Engineer: The target is a thioredoxin family protein from Actinomycetota: MSTQVTIQYFDGCPSWTLALENLEAAAREVGVQLEVTEQLVETSEDAERLGFVGSPTILLGGTDPFAPSEPRPALACRLFETPRGPSGSPTVAQLVTALRSAQSTPSG

The starting minibinder is: PKYEFERRGYRVEAERIGNTWYIEVSDEKGNYLEGYLDSKKSYSVEEVVDVAIDIFEEYLARR

The predicted pose of the binder on its target:
Amino acid sequence: MSTQVTIQYFDGCPSWTLALENLEAAAREVGVQLEVTEQLVETSEDAERLGFVGSPTILLGGTDPFAPSEPRPALACRLFETPRGPSGSPTVAQLVTALRSAQSTPSG
Amino acid sequence: PKYEFERRGYRVEAERIGNTWYIEVSDEKGNYLEGYLDSKKSYSVEEVVDVAIDIFEEYLARR
């Protein structure tokens, strides 16, 4: 089994490396392989074109499982709500849930 | 509410509008970070700002 993943980031916010580490740990727990594309977003114009909502953005099969309530293009750092408070990345457990949901959602 | 203060040696500006915290952290050399947290949960400004500062320090170390 292979899951298509895009990690979108910009250079001003380094949290994407933690997000990738957590995602890889989650994939090991679920038992799936990841096909990861790293996508650097360099400008506000690119952010608007891509619908980039901040760094990091994790797209599982093209869908952000952590999408903000009002997504707006932003060349900014995302903080994620986790059970232990705000963080620069979702937890491994949150990513396990997201990966499992992506495996059972054939459309999209 | 809007906050402006110094924390851990950095200048911090933070504001909560609706359910979204907007944060800016900067240093004396002109480096800065803008971040946001979209959450209905009630956090103190310090809780949100400390995470932003952690990320900012990582950015400074990696440059």

Analyst: All structures and outcomes here are predictions from modelled complexes, not measurements.

Engineer: Round 1 is E34P/Y36T/R62Q. Binder E34 pairs backbones with target C77. Binder Y36 pairs with target C77 and L79, rests on V53 and R78, and hydrogen-bonds to V53's backbone. Binder R62 touches target P14. I only have budget for predicted improvements. Does this qualify?

Analyst: It doesn't; predicted binding goes down. The backbone pairing survives, but threonine loses tyrosine's side-chain contacts, and binder positions 59 and 62 loosen from target P14. Either loss could contribute.

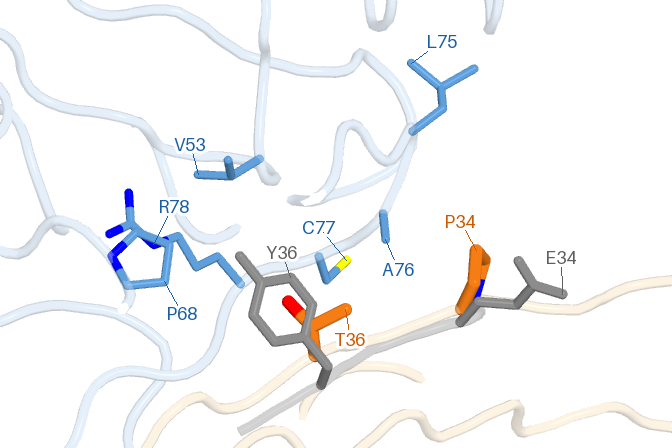
Y36T and E34P near target V53, A76, C77 and R78, with old side chains gray, new ones orange and target residues blue. Only one of the repeated predictions is pictured each time, with dashes for its possible hydrogen bonds; the text counts only contacts that most of the models share.

Engineer: In S39Y/Y59F/R62I, binder loop residue S39 starts out hydrogen-bonded to target E81. Binder helix residues Y59 and R62 touch target P14, the tyrosine also G12. Does this raise, lower or preserve predicted binding?

Analyst: It lowers it. Binder Y39 loses the hydrogen bond, though neighbors form others with target E81. Phenylalanine keeps the packing, but isoleucine hardly reaches target P14, one possible cost.

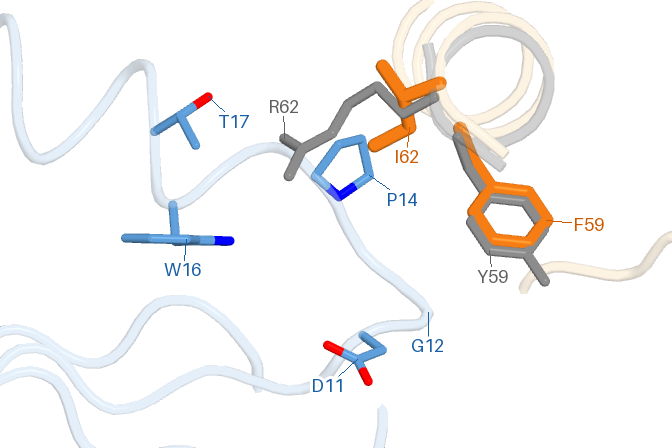
Y59F and R62I beside target G12, P14 and T17.

Engineer: Y36P/D38L replaces the binder's strand-pairing tyrosine and an aspartate that touches target P68 and hydrogen-bonds to S69. Is it predicted to bind better than the best design so far?

Analyst: No, it's predicted to be far poorer, with no reliable placement on the target. Proline lacks a backbone NH, so it probably disrupts the pairing, though leucine may also contribute.

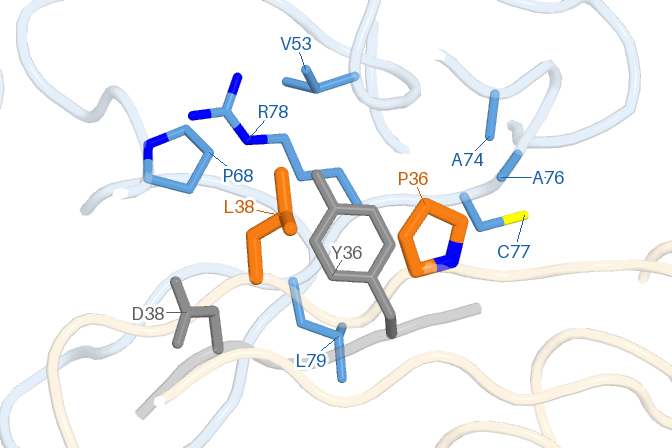
Y36P and D38L with target P68, C77 and L79.

Engineer: V48L/V51L/R62E changes the binder helix. Its V48 grazes target L79, its V51 sits against target L79, P86 and S87, and its R62 meets target P14. Is the target expected to be bound less tightly?

Analyst: Yes, much less tightly in the prediction. Both leucines reach target P86, but the S87 contact goes and P14 is only brushed. Extra bulk or the charge reversal may be responsible.

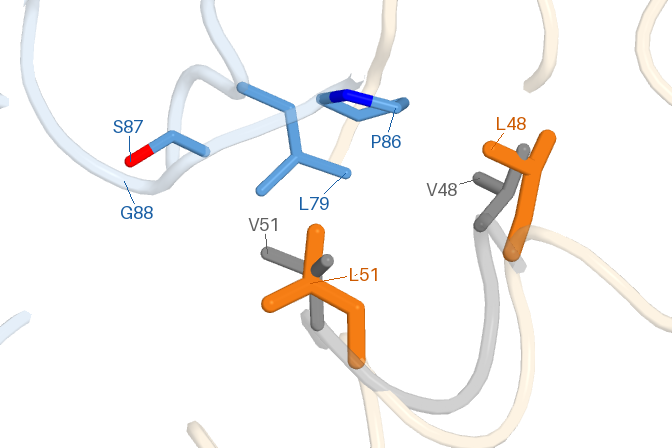
V51L and V48L near target L79, P86 and S87.

Engineer: In E34I/D38Q/Y59T, the binder's original glutamate pairs with target C77, its aspartate meets target P68 and S69, and its tyrosine covers target G12 and P14. Does this qualify as an improvement?

Analyst: It doesn't; computed binding falls. The pairing holds and glutamine adds a hydrogen bond to target E70's backbone, but threonine loses target G12. Removing the aromatic ring may outweigh that new bond.

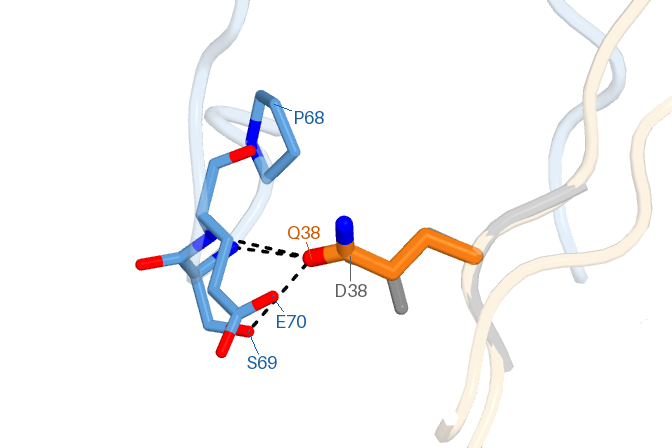
D38Q beside target P68, S69 and E70.

Engineer: S39A/Y59I replaces the binder serine bonded to target E81 and the tyrosine over target G12 and P14. Which way does predicted binding move?

Analyst: Down. Alanine gives up the hydrogen bond, although binder K40, K41 and Y43 gain bonds to target E81. Isoleucine keeps target P14 but loses G12, again suggesting that a broad ring suits this patch.

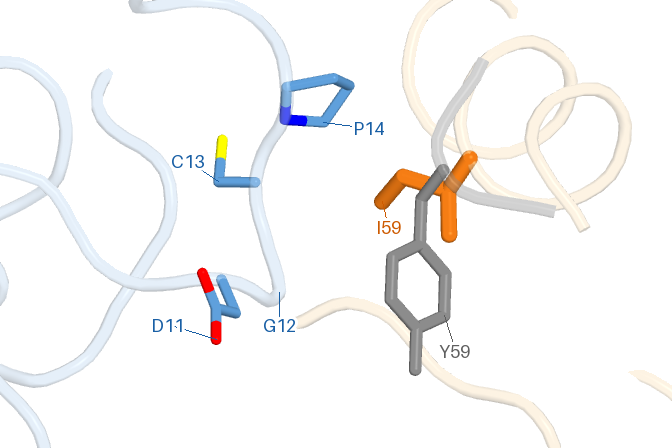
Y59I near target G12, C13 and P14.

Engineer: In T20V/E34H/L37F, binder T20 has no consistent contact, its E34 pairs with target C77, and its L37, on the same strand as E34, touches target L79, F80 and P86. Is this a better binder in the model?

Analyst: Yes, it's predicted to be better, and all three edits carry forward. Valine and histidine add no contacts, while phenylalanine also reaches target E81. That glutamate gains a salt bridge from binder K41 and a hydrogen bond from binder Y43. The ring plausibly fills this site better, but its effect isn't isolated.

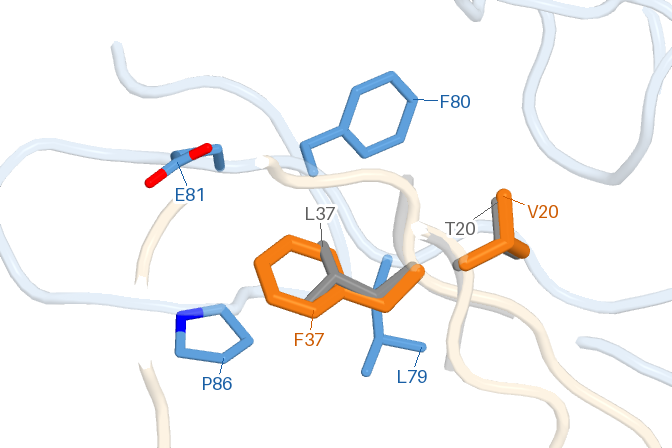
L37F and T20V, with target L79, F80, E81 and P86.

Engineer: I55N/R62H changes two binder helix residues that touch target P14; the arginine now also hydrogen-bonds to target T17. Is looser binding predicted?

Analyst: Yes, far looser, and the model finds no dependable arrangement. New contacts can't be read, but polar asparagine may be a poor partner for proline's nonpolar ring.

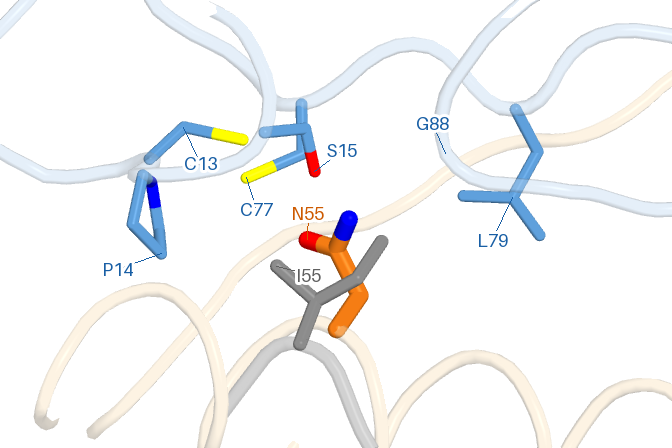
I55N laid onto the earlier design's pose, near target P14, C77 and L79.

Engineer: Consider H34M/Y36E/V51L. Binder H34 and Y36 pair with the target backbone, the tyrosine also engaging target V53 and R78. Binder V51 meets target L79, P86 and S87. Is it worth the budget?

Analyst: No, predicted binding drops sharply. The pairing persists and leucine keeps valine's partners, while glutamate trades target V53 and R78 for A76. A charge beside that nonpolar residue may be costly, though V51L also appears in round 4's large loss.

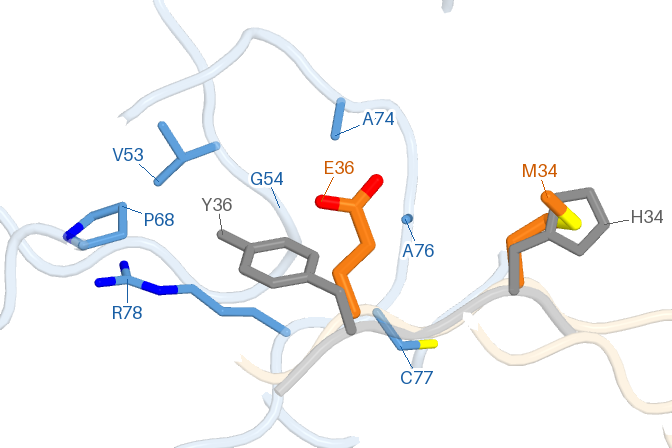
Y36E and H34M near target V53, A76, C77 and R78.

Engineer: H34L/G35V/Y36V changes those same pairing residues and the binder glycine between them, which grazes target C77. Does predicted binding rise, fall or hold?

Analyst: It falls. The new side chains lie along target A76 through L79, but the V53 contacts vanish, and binder I55 leaves target P14 for C77 and L79. Bulk at binder position 35 may be displacing the helix.

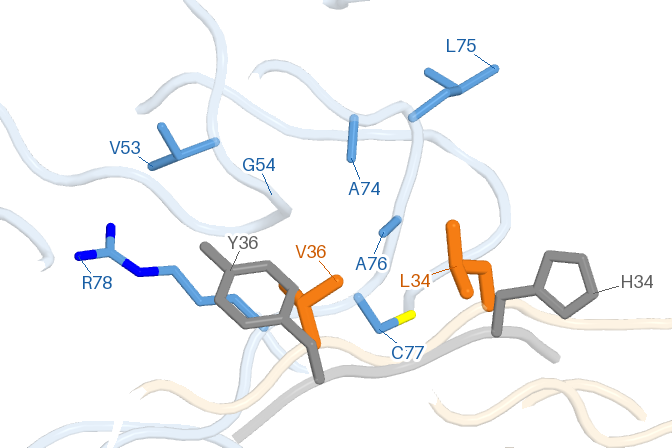
Y36V and H34L beside target V53, A76 and R78.

Engineer: K41I/E58D replaces the binder loop lysine salt-bridged to target E81 and the helix glutamate against target P14. Does it beat the best design so far?

Analyst: No, it's predicted to bind more poorly. Both still touch their partners, but the salt bridge goes, as does binder R62's bond to target T17. Losing the charge pair is a plausible cause.

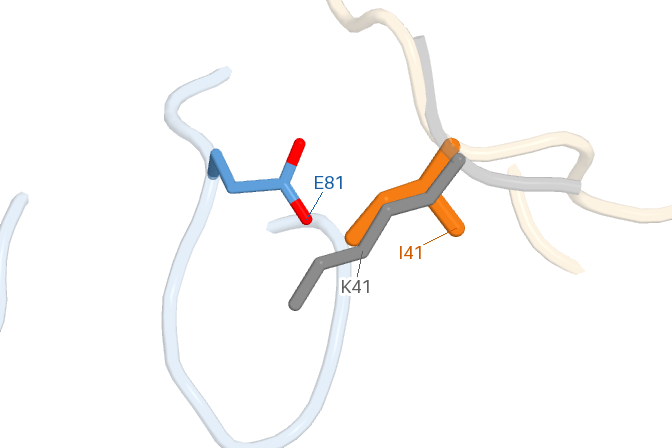
K41I beside target E81.

Engineer: S39H/V51H/I55F alters the binder serine bonded to target E81, the valine against target L79, P86 and S87, and the isoleucine on target P14. Is a weaker hold expected?

Analyst: Yes, a much weaker one is predicted, with no trustworthy pose. Larger rings on the helix may crowd the interface, but there are no contacts to confirm that.

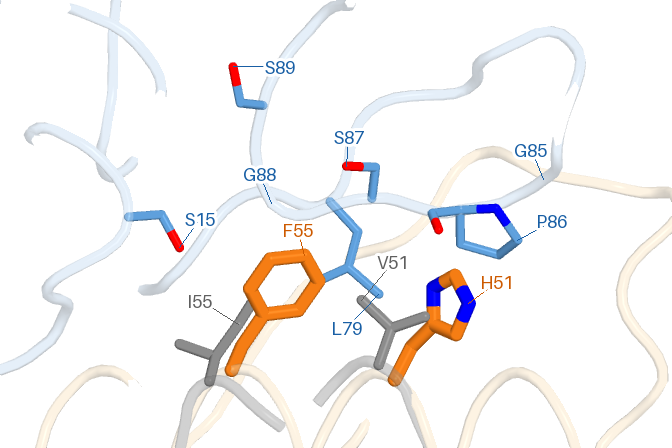
I55F and V51H laid onto the earlier design's pose, near target L79, P86 and S87.

Engineer: In L33D/E58D, binder strand residue L33 starts against target C77, and binder E58 against target P14. Does this earn a place in the budget?

Analyst: It doesn't; modelled binding goes far down. Binder D58 retains its contact, but D33 only skims target C77 and its surroundings, and binder I55 leaves target P14. Replacing hydrophobic packing with a charge probably hurts.

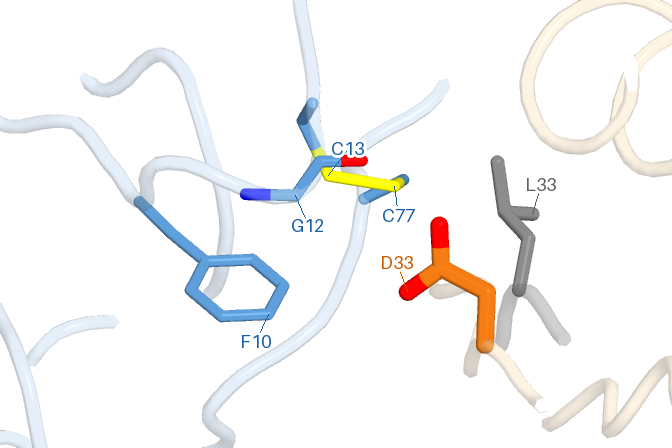
L33D near target F10, G12, C13 and C77.

Engineer: L33M/F37Y/R62Q replaces the binder leucine on target C77, the phenylalanine on target L79, F80, E81 and P86, and the arginine on target P14 and T17. Does it raise, lower or preserve predicted binding?

Analyst: It lowers it greatly. Methionine keeps target C77, but tyrosine retains only L79, and glutamine scarcely meets P14. The added hydroxyl may not fit the ring's site, though the edits can't be separated.

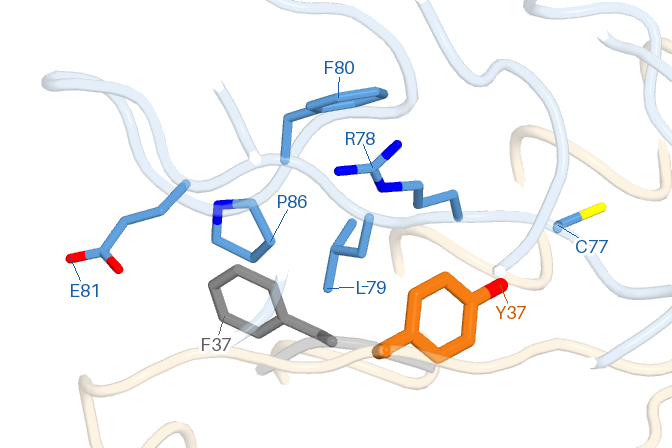
F37Y with target L79, F80, E81 and P86.

Engineer: In D38L/A52Y/R62I, the binder's aspartate hydrogen-bonds to target S69, its helix alanine grazes target L79, and its arginine meets target P14 and T17. Is this version predicted to be better?

Analyst: No, poorer. Leucine touches target P68 but loses the S69 bonds, and isoleucine makes little contact. Binder Y52 rests on target C77 and L79 and bonds to C77's backbone, while binder Y36 loses target V53 and R78. The gains apparently don't cover the losses.

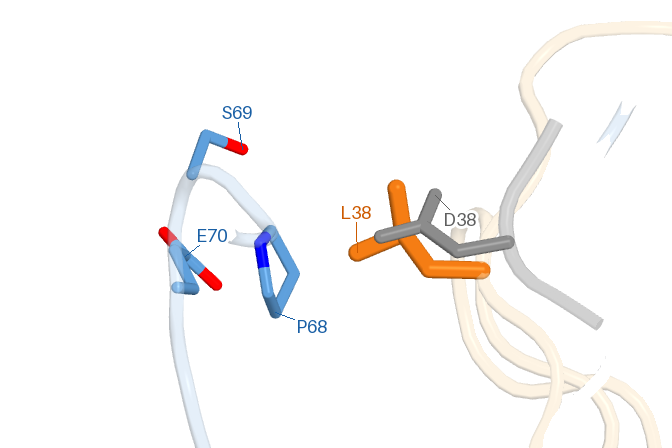
D38L beside target P68, S69 and E70.

Engineer: Y36I/E58I replaces the binder's pairing tyrosine, whose side chain engages target V53 and R78, and the glutamate on target P14. Is the target expected to be bound less tightly?

Analyst: No, more tightly in the prediction, so both edits carry forward. Binder I36 keeps the pairing and rests on target A76 instead. Binder I58 stays on target P14, and binder N19 gains hydrogen bonds to target E70. Nonpolar side chains plausibly suit both sites, and tyrosine's contacts evidently aren't essential.

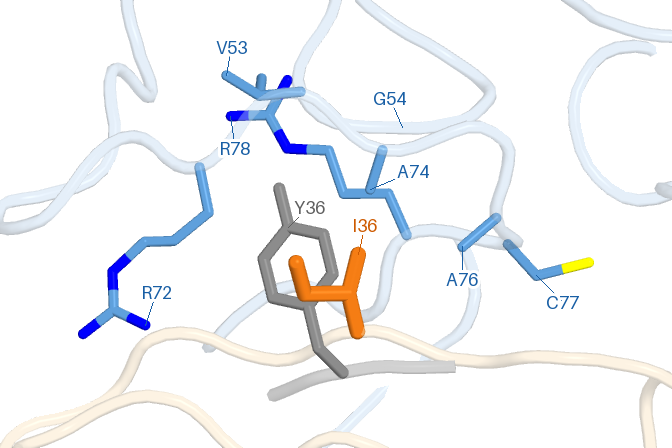
Y36I near target V53, A76, C77 and R78.

Engineer: In I17E/G35A/R63Q, binder strand residue I17 bonds through its backbone to target R72, binder G35 grazes target A76 and C77, and the binder's terminal R63 has no stable contact. Does this qualify for the budget?

Analyst: It qualifies; predicted binding goes up, and all three edits stay. Glutamate keeps the backbone bond and adds a salt bridge to target R72, alanine settles against target C77, and glutamine remains unengaged. Charge pairing and a small added methyl may both help.

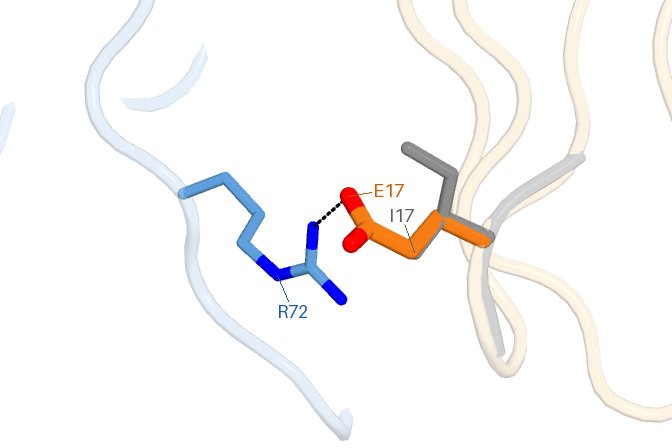
I17E beside target R72.

Engineer: V20T/F37E changes the binder valine that now touches target E70 and R72, and the ring on target L79, F80, E81 and P86. What happens to predicted binding?

Analyst: It falls steeply. Threonine makes no lasting contact, and binder E37 now touches target A74 and pairs with C77, suggesting that the strand slips out of register without its ring. Binder E17's salt bridge and N19's hydrogen bonds also disappear.

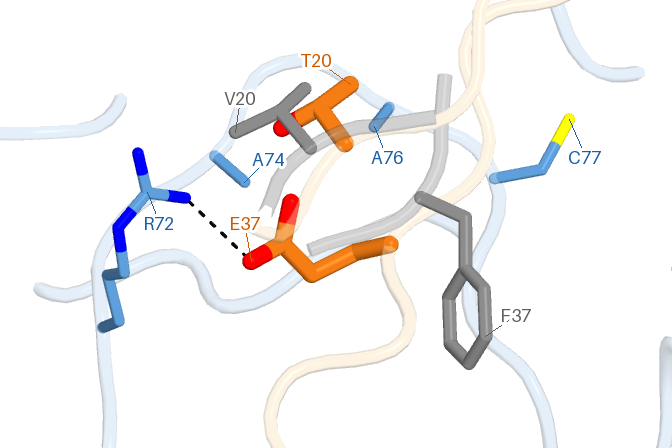
F37E and V20T, with the old binder laid onto the new pose, near target R72, A74, A76 and C77.

Engineer: Which design is best overall?

Analyst: Round 17's, which carries I17E/T20V/E34H/G35A/Y36I/L37F/E58I/R63Q and is predicted to bind far better than the start, with a confidently modelled interface: PKYEFERRGYRVEAEREGNVWYIEVSDEKGNYLHAIFDSKKSYSVEEVVDVAIDIFEIYLARQ

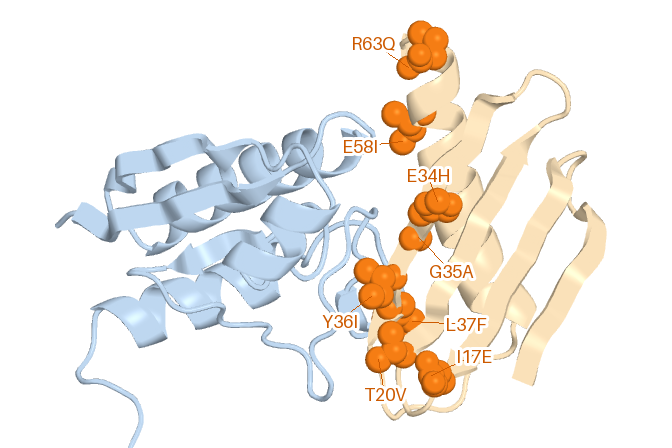
The final complex, with the target pale blue, the binder pale orange and side chains that differ from the start as orange spheres.

Engineer: What does this target want from a binder?

Analyst: The predictions favor a binder strand whose positions 34 and 36 pair backbones with target C77 and L79. Along it, they favor leucine at 33, small alanine at 35, isoleucine at 36 and phenylalanine at 37. On the binder helix, nonpolar V51 meets target L79 and P86, while binder I55, I58, Y59 and R62 surround target P14.

Polar partners ring this core: binder E17 for target R72, binder N19 and D38 for target S69 and E70, and binder S39, K41 and Y43 for target E81.

The predictions disfavor proline at binder position 36, acidic residues at 33, 36 or 37, tyrosine at 37, extra bulk at 51, and replacing I55, Y59 or R62. Because every round combines edits, each of these preferences is an inference.